# Editing a Minibinder Against a GAF Domain

The surface this binder covers on its target, a GAF domain-containing protein, is mostly loop, bordered by helices and strands. Acidic and polar side chains surround a small nonpolar patch, and the 74-residue binder lies across it mainly with its second and third helices.

Target sequence: MNKEKNYKLLLKQAGSLLQGEHDLIANMSNISALLFNGLPEVSYAGFYRFQEQELILGPFQGPVACMHIQLGKGVCGKAAETGQIQIVPNVHEFSGHIACDANTNSEIVVPIIHNKKLLAVLDLDSNDFARFDQIDAEYLQKIADLVSK

Starting binder: RDLTREELEALVERAAAAVAAADEHHHLHGRPLIERLMSRTFQLVQAELRRRGNYSREMGRRAYEISKEYYARQ

Folding the sequences together gives this model.
Amino acid sequence: MNKEKNYKLLLKQAGSLLQGEHDLIANMSNISALLFNGLPEVSYAGFYRFQEQELILGPFQGPVACMHIQLGKGVCGKAAETGQIQIVPNVHEFSGHIACDANTNSEIVVPIIHNKKLLAVLDLDSNDFARFDQIDAEYLQKIADLVSK
Amino acid sequence: RDLTREELEALVERAAAAVAAADEHHHLHGRPLIERLMSRTFQLVQAELRRRGNYSREMGRRAYEISKEYYARQ
Repeated sequence: MNKEKNYKLLLKQAGSLLQGEHDLIANMSNISALLFNGLPEVSYAGFYRFQEQELILGPFQGPVACMHIQLGKGVCGKAAETGQIQIVPNVHEFSGHIACDANTNSEIVVPIIHNKKLLAVLDLDSNDFARFDQIDAEYLQKIADLVSK
Repeated sequence: RDLTREELEALVERAAAAVAAADEHHHLHGRPLIERLMSRTFQLVQAELRRRGNYSREMGRRAYEISKEYYARQ
């Protein structure tokens, strides 16, 4: 399957799925399910919500996860702190990695910023090394933008 | 049974050749392009390891290091 073609389909599905729905939890829940089921070799897809200067576990699909993540800690905390997408091909080489799932080998985290404020991060894990690249980042950013609107 | 380093290198080289022939990343350049090529290559290698029954986290880690070395020379 061509990765870009699959993402274009997922983006269209996400747009249709979220149309007319404004509840953040509902939208995050459906997007987590869509990504988890629609992307090959993804072992976790979910959100952390930014509240009270930390990340708190939001809707997700996959194994049990860390419930609280401090800014600057782990891949999620780094994405939240910098406001930049983090593509980590080997989490074991990432300084300060927090191993919420011991089977995770690669990760991508997309910060969700609305009106210049951090709202959440979208977090995807894989048991494969180097699963995520710039194509994932481009499309996951577009899908994340739908959630913030 | 674990593959030797030479067997893993051969898998990486074959996968990398297949990725290079596919011509699927027209707008990427520089580091983003290398990361895309490596990710695709490693996905093919891991799929082949699973098909052969050789996949394990350690085999995956070894294959990843070899893929990284391969693309560092490109």

All structures and outcomes here are computed rather than measured, with each effect judged by comparing predicted interfaces. Every round edits the best binder so far, called the parent sequence.

## Round 1: Position 54

With leucine in place of Asn54, predicted binding is unchanged. Neither side chain makes lasting contact with the target from this loop, which probably explains the indifference. The edit is not kept.

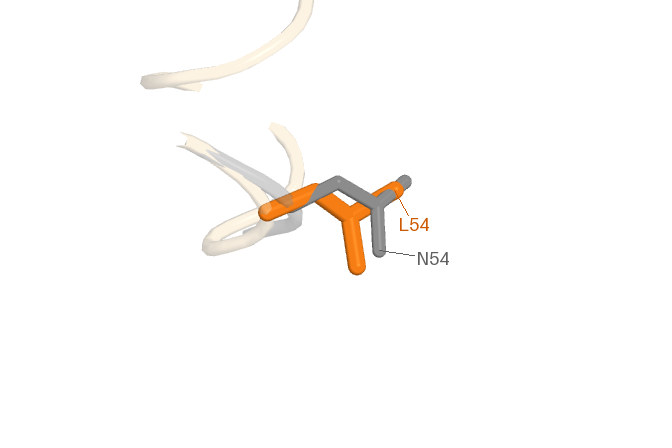
Leucine in place of Asn54, with no target residue near enough to draw; close-ups show old side chains gray, new ones orange and target residues blue. Dashes in these pictures mark polar contacts in a single prediction; the text goes by what most predictions agree on, which may be fewer bonds.

## Round 2: Positions 55, 64 and 68

Phenylalanine in place of Tyr55, arginine in place of Tyr64 and tyrosine in place of Lys68 together rank worse. In the parent sequence, loop residue Tyr55 only grazes the target. On helix 3, Tyr64 rests against target Pro89, Asn90, Phe129 and Ala130, while Lys68 pairs with target Glu93. Losing the ring or the charge could matter, but the variant has no reliable pose to inspect.

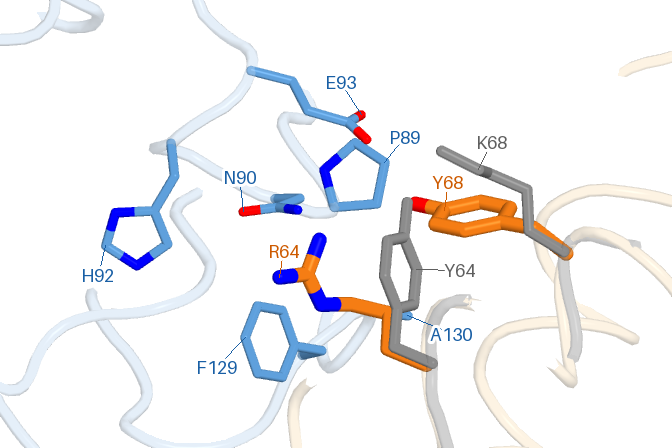
Arg64 and Tyr68, overlaid on the parent's pose, near target Pro89, Glu93 and Phe129.

## Round 3: Positions 28, 39 and 68

Predicted affinity falls with valine in place of Leu28 and asparagine in place of both Ser39 and Lys68. The original loop leucine touches target Gln134 and Ile135, and Ser39, on helix 2, hydrogen-bonds to the backbone of target Ala130. A neutral residue at 68 cannot keep the salt bridge. The variant's placement is uncertain, and the effects cannot be separated.

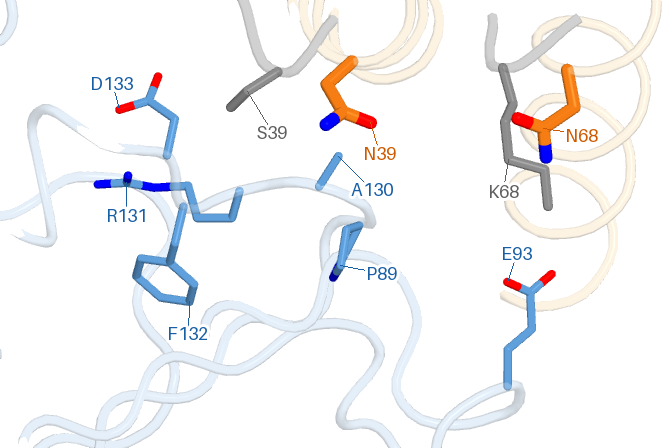
Asn39 and Asn68 with target Glu93, Ala130 and Asp133.

## Round 4: Positions 39, 50 and 64

A variant with threonine in place of Ser39, methionine in place of Arg50 and arginine in place of Tyr64 comes out behind in the prediction. Arg50, on helix 2, forms salt bridges with target Glu41 and Asp128, which methionine cannot do. Tyr64's ring is also gone, and no dependable pose shows which change matters.

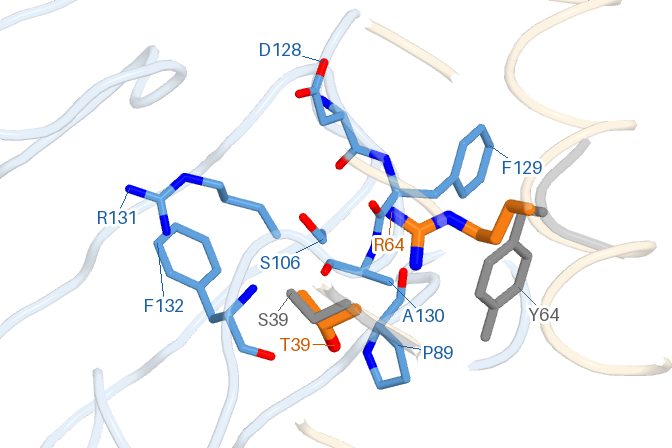
Thr39 and Arg64, overlaid on the parent's pose, near target Pro89, Phe129 and Ala130.

## Round 5: Position 39

Asparagine in place of Ser39, alone, is predicted to be harmful. The small serine fits between target Ala130 and Asp133. A larger amide may be awkward among its present neighbors, although the model cannot place this variant with confidence.

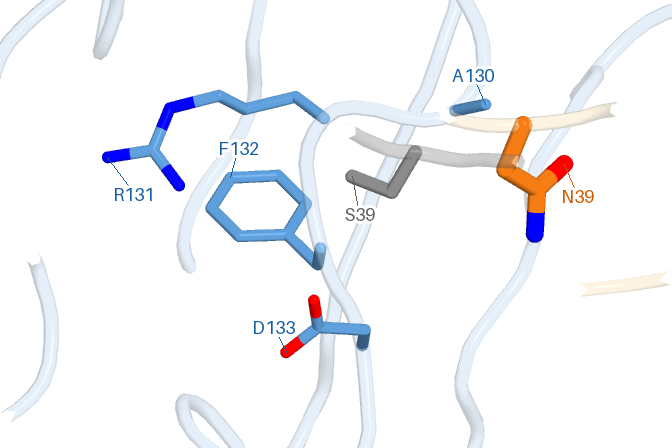
Asn39 beside target Ala130, Phe132 and Asp133.

## Round 6: Position 24

Tyrosine in place of Glu24 ranks worse. This loop glutamate merely brushes target Asn2, and the variant has no settled pose, so the contacts offer no explanation.

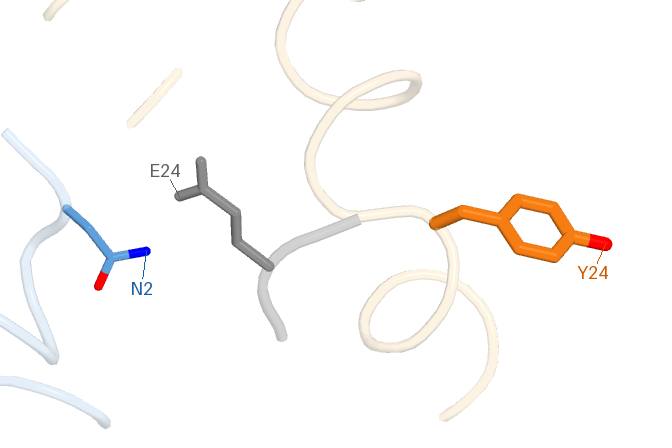
Tyr24, overlaid on the parent's pose, near target Asn2.

## Round 7: Positions 36, 50 and 57

Lysine in place of Arg36, with tyrosine in place of both Arg50 and Arg57, reduces predicted binding. Arg36, on helix 2, pairs with target Asp133 but lies near the like charge of target Lys3. Arg57, on helix 3, hydrogen-bonds to target His92, Asn105 and the Ala102 backbone. Tyrosines may poorly replace the reach and charge of arginine, though the new pose is too doubtful to tell.

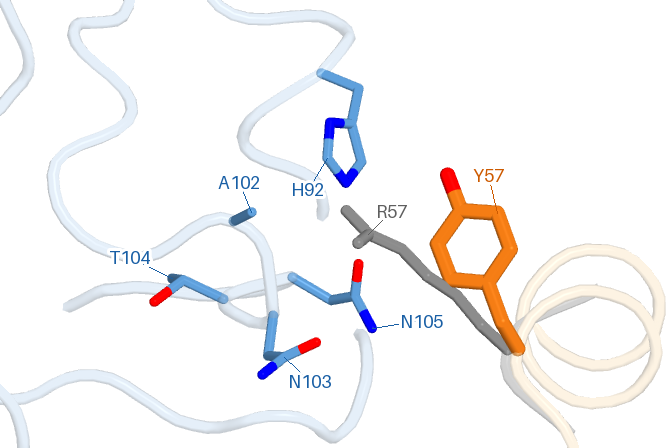
Tyr57, overlaid on the parent's pose, near target His92, Ala102 and Asn105.

## Round 8: Position 43

Predicted affinity falls with asparagine in place of Gln43. From helix 2, the glutamine hydrogen-bonds to the backbone of target Arg131. The same amide on a shorter stalk may not reach, but no reliable pose confirms this.

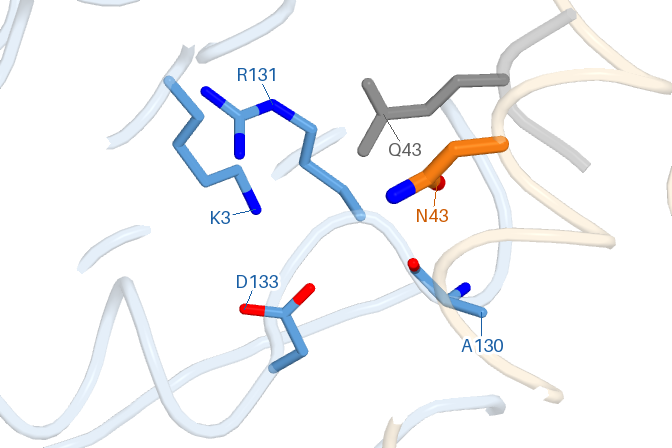
Asn43 with target Lys3, Ala130, Arg131 and Asp133.

## Round 9: Positions 39, 42 and 61

Asparagine in place of Ser39, valine in place of Phe42 and leucine in place of Arg61 together rank far better. Position 42, on helix 2, shifts its packing from target Phe129 to Ala130. On helix 3, Leu61 takes over arginine's contact with that phenylalanine, offering a wholly nonpolar partner. Asn39 touches the target only lightly. Binder Gln43 gains a hydrogen bond to the target Ala130 backbone, while binder His27 and Leu28 lose their contacts.

Smaller side chains at 42 and 61 may let the helices settle differently. No single edit can be credited, but Asn39 ranked worse alone, so its context evidently matters. All three edits enter the parent sequence.

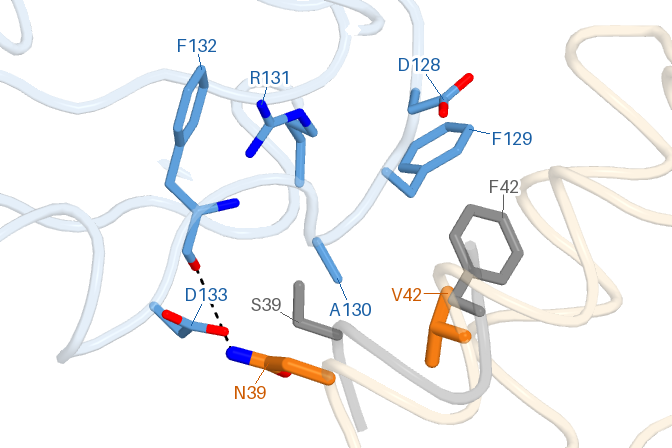
Asn39 and Val42 with target Phe129, Ala130 and Asp133.

## Round 10: Position 57

Isoleucine in place of Arg57 comes out behind in the prediction. Arginine hydrogen-bonds to target Asn105 and the Ala102 backbone while lying against Phe129. Isoleucine only skims that ring and has no side-chain donor, suggesting that this site needs length and polarity.

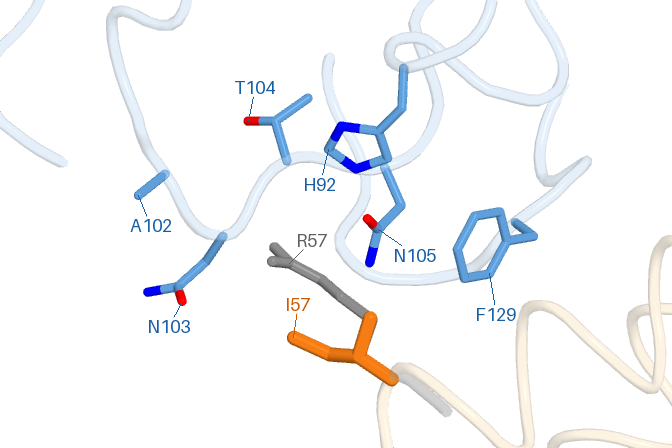
Ile57 with target Ala102, Asn105 and Phe129.

## Round 11: Position 61

Isoleucine in place of Leu61 is predicted to be harmless. Both isomers pack against target Phe129, so the exact branching seems unimportant. Leucine stays.

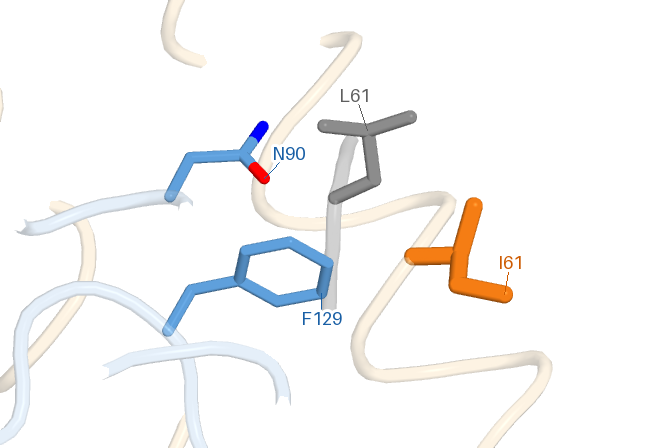
Ile61 beside target Asn90 and Phe129.

## Round 12: Position 61

With glutamine in place of Leu61, predicted binding is reduced. Glutamine still meets target Phe129, but a polar amide is probably a poorer partner for the ring than a hydrocarbon. Binder Tyr64 also loses contact with target Ala130.

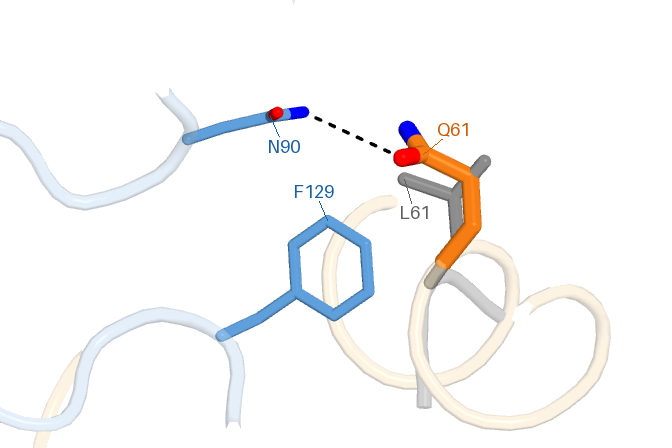
Gln61 beside target Asn90 and Phe129.

## Round 13: Positions 42, 57 and 61

Predicted affinity falls sharply with isoleucine in place of Val42, lysine in place of Arg57 and phenylalanine in place of Leu61. Ile42 and Phe61 both touch target Phe129, but Lys57 loses arginine's hydrogen bonds to target Ala102 and Asn105 despite keeping its charge. Binder Tyr64 also leaves target Pro89 and Ala130. Lost bonds and added bulk may both contribute.

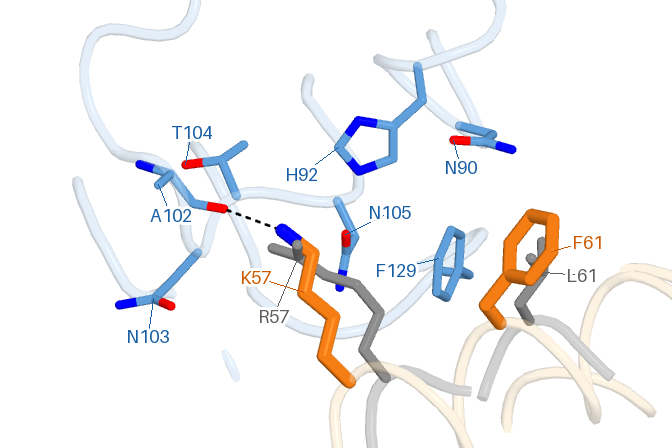
Lys57 and Phe61 with target Ala102, Asn105 and Phe129.

## Round 14: Position 44

Alanine in place of Leu44 is predicted to be helpful. Neither residue makes steady contact with the target, so the effect is presumably indirect, perhaps an adjustment of helix 2. Binder Asn39 now packs against target Ala130 and binder Arg40 against target Asp133, though other contacts lapse. Ala44 joins the parent sequence.

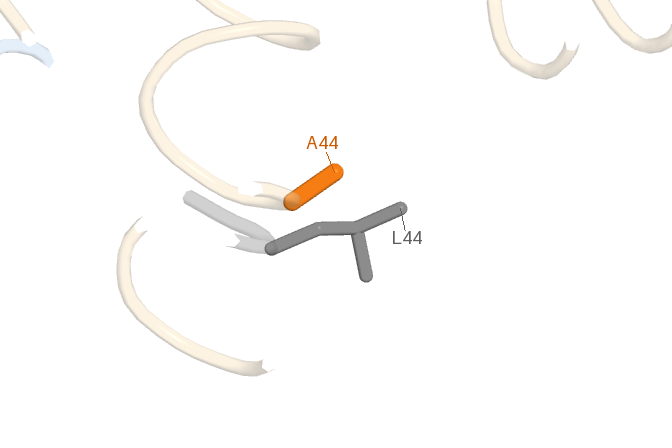
Alanine in place of Leu44, with no target residue near enough to draw.

## Round 15: Positions 36, 39 and 40

Methionine in place of Arg36, aspartate in place of Asn39 and glutamate in place of Arg40 rank far worse together. Met36 keeps arginine's contact with target Gln134 and adds Asp133. Asp39 loses asparagine's hydrogen bond to the target Phe132 backbone, and Glu40 puts negative charge beside target Asp133. Repulsion is a plausible cause, although no edit is isolated.

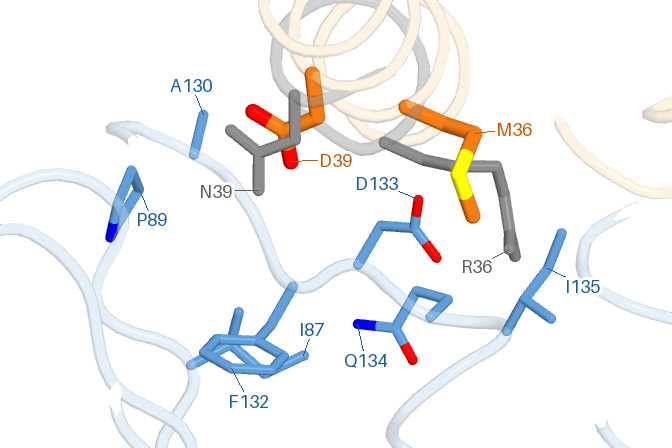
Met36 and Asp39 with target Ala130, Phe132, Asp133 and Gln134.

## Round 16: Positions 36, 50 and 61

Predicted binding is reduced by leucine in place of Arg36 combined with methionine in place of both Arg50 and Leu61. Leu36 packs against target Asp133 and Ile135, and Met61 extends from target Phe129 to Asn90 and His92. Met50, however, gives up the salt bridges to target Glu41 and Asp128, and binder Gln43 loses hydrogen bonds to target Lys3 and Asp133. These polar losses may outweigh the added packing.

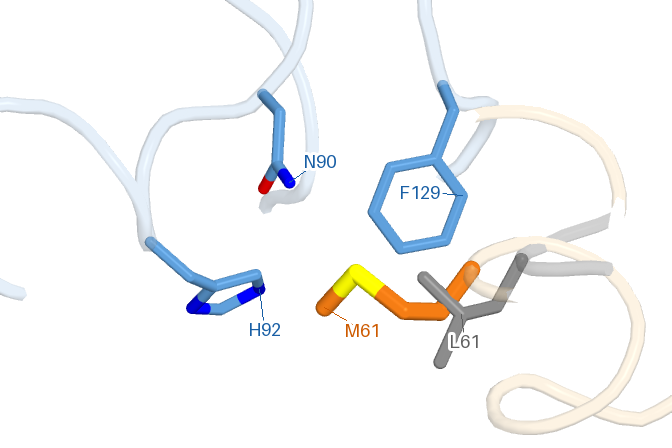
Met61 with target Asn90, His92 and Phe129.

## Round 17: Position 36

Tyrosine in place of Arg36 comes out far ahead in the prediction. Where arginine touches target Gln134, the ring lies against Asp133 and Ile135, and binder Glu24 gains a hydrogen bond to target Asn2. A broad, uncharged side chain probably covers this patch better. Leu36 reached the same partners, but its companion edits prevent a fair comparison. Tyr36 is carried forward.

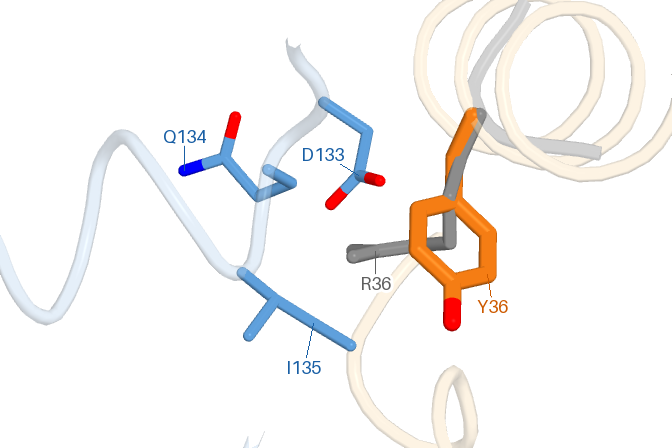
Tyr36 with target Asp133, Gln134 and Ile135.

## Round 18: Position 61

Phenylalanine in place of Leu61 leaves predicted affinity about the same. It also packs against target Phe129, while binder Val42 loses that contact. This tolerance hints that the drop in round 13 owed more to the other edits, although the parent sequence has since changed. Leucine is retained.

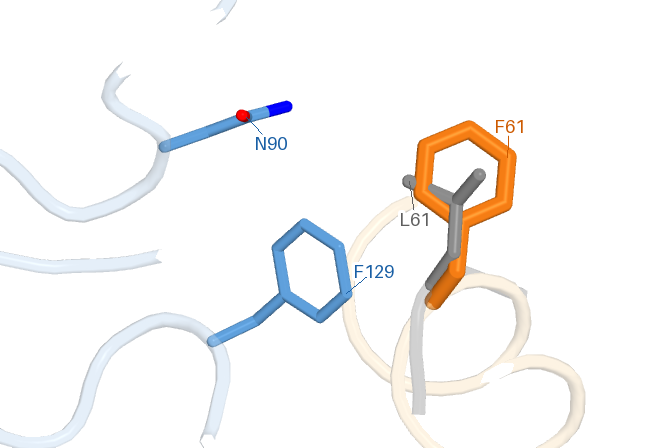
Phe61 beside target Asn90 and Phe129.

## What the Target Wants

The best design comes from round 17 and carries Tyr36, Asn39, Val42, Ala44 and Leu61. It ranks far better than the start, with a confidently predicted interface.

Final binder: RDLTREELEALVERAAAAVAAADEHHHLHGRPLIEYLMNRTVQAVQAELRRRGNYSREMGLRAYEISKEYYARQ

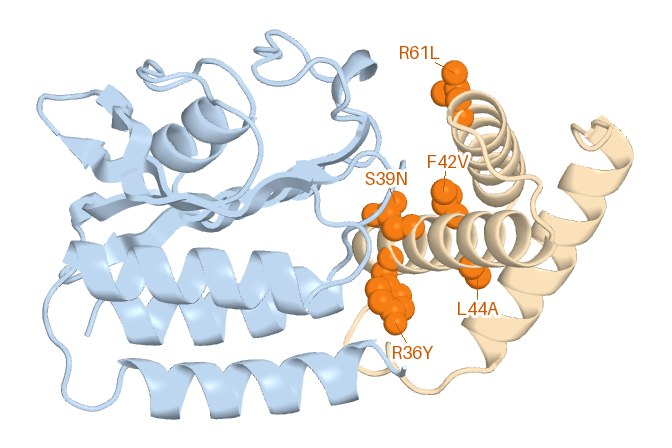
The final complex, with the target pale blue, the binder pale orange and side chains that differ from the start as orange spheres.

The predictions favor nonpolar cover for target Phe129 and Ala130, supplied by binder Val42, Leu61 and the ring of Tyr64. Position 61 accepts leucine, isoleucine or phenylalanine, but fares worse with glutamine. Tyrosine is favored at 36, against target Asp133 and Ile135, and alanine at 44, away from the interface. Asn39 appears only in improved designs that also carry Val42 and Leu61.

Around this center, the predictions favor long polar side chains: binder Gln43 reaching the backbone of target Ala130 and Arg131, and binder Arg57 reaching target Asn105. Binder Arg40, Arg50 and Lys68 answer the target's acids at Asp133, Glu41 with Asp128, and Glu93, respectively, although these positions were changed only in combinations. The changes to avoid, by these predictions, are shortening the side chains at 43 or 57, placing tyrosine at 24 and, more tentatively, removing those positive charges or setting acidic residues beside target Asp133.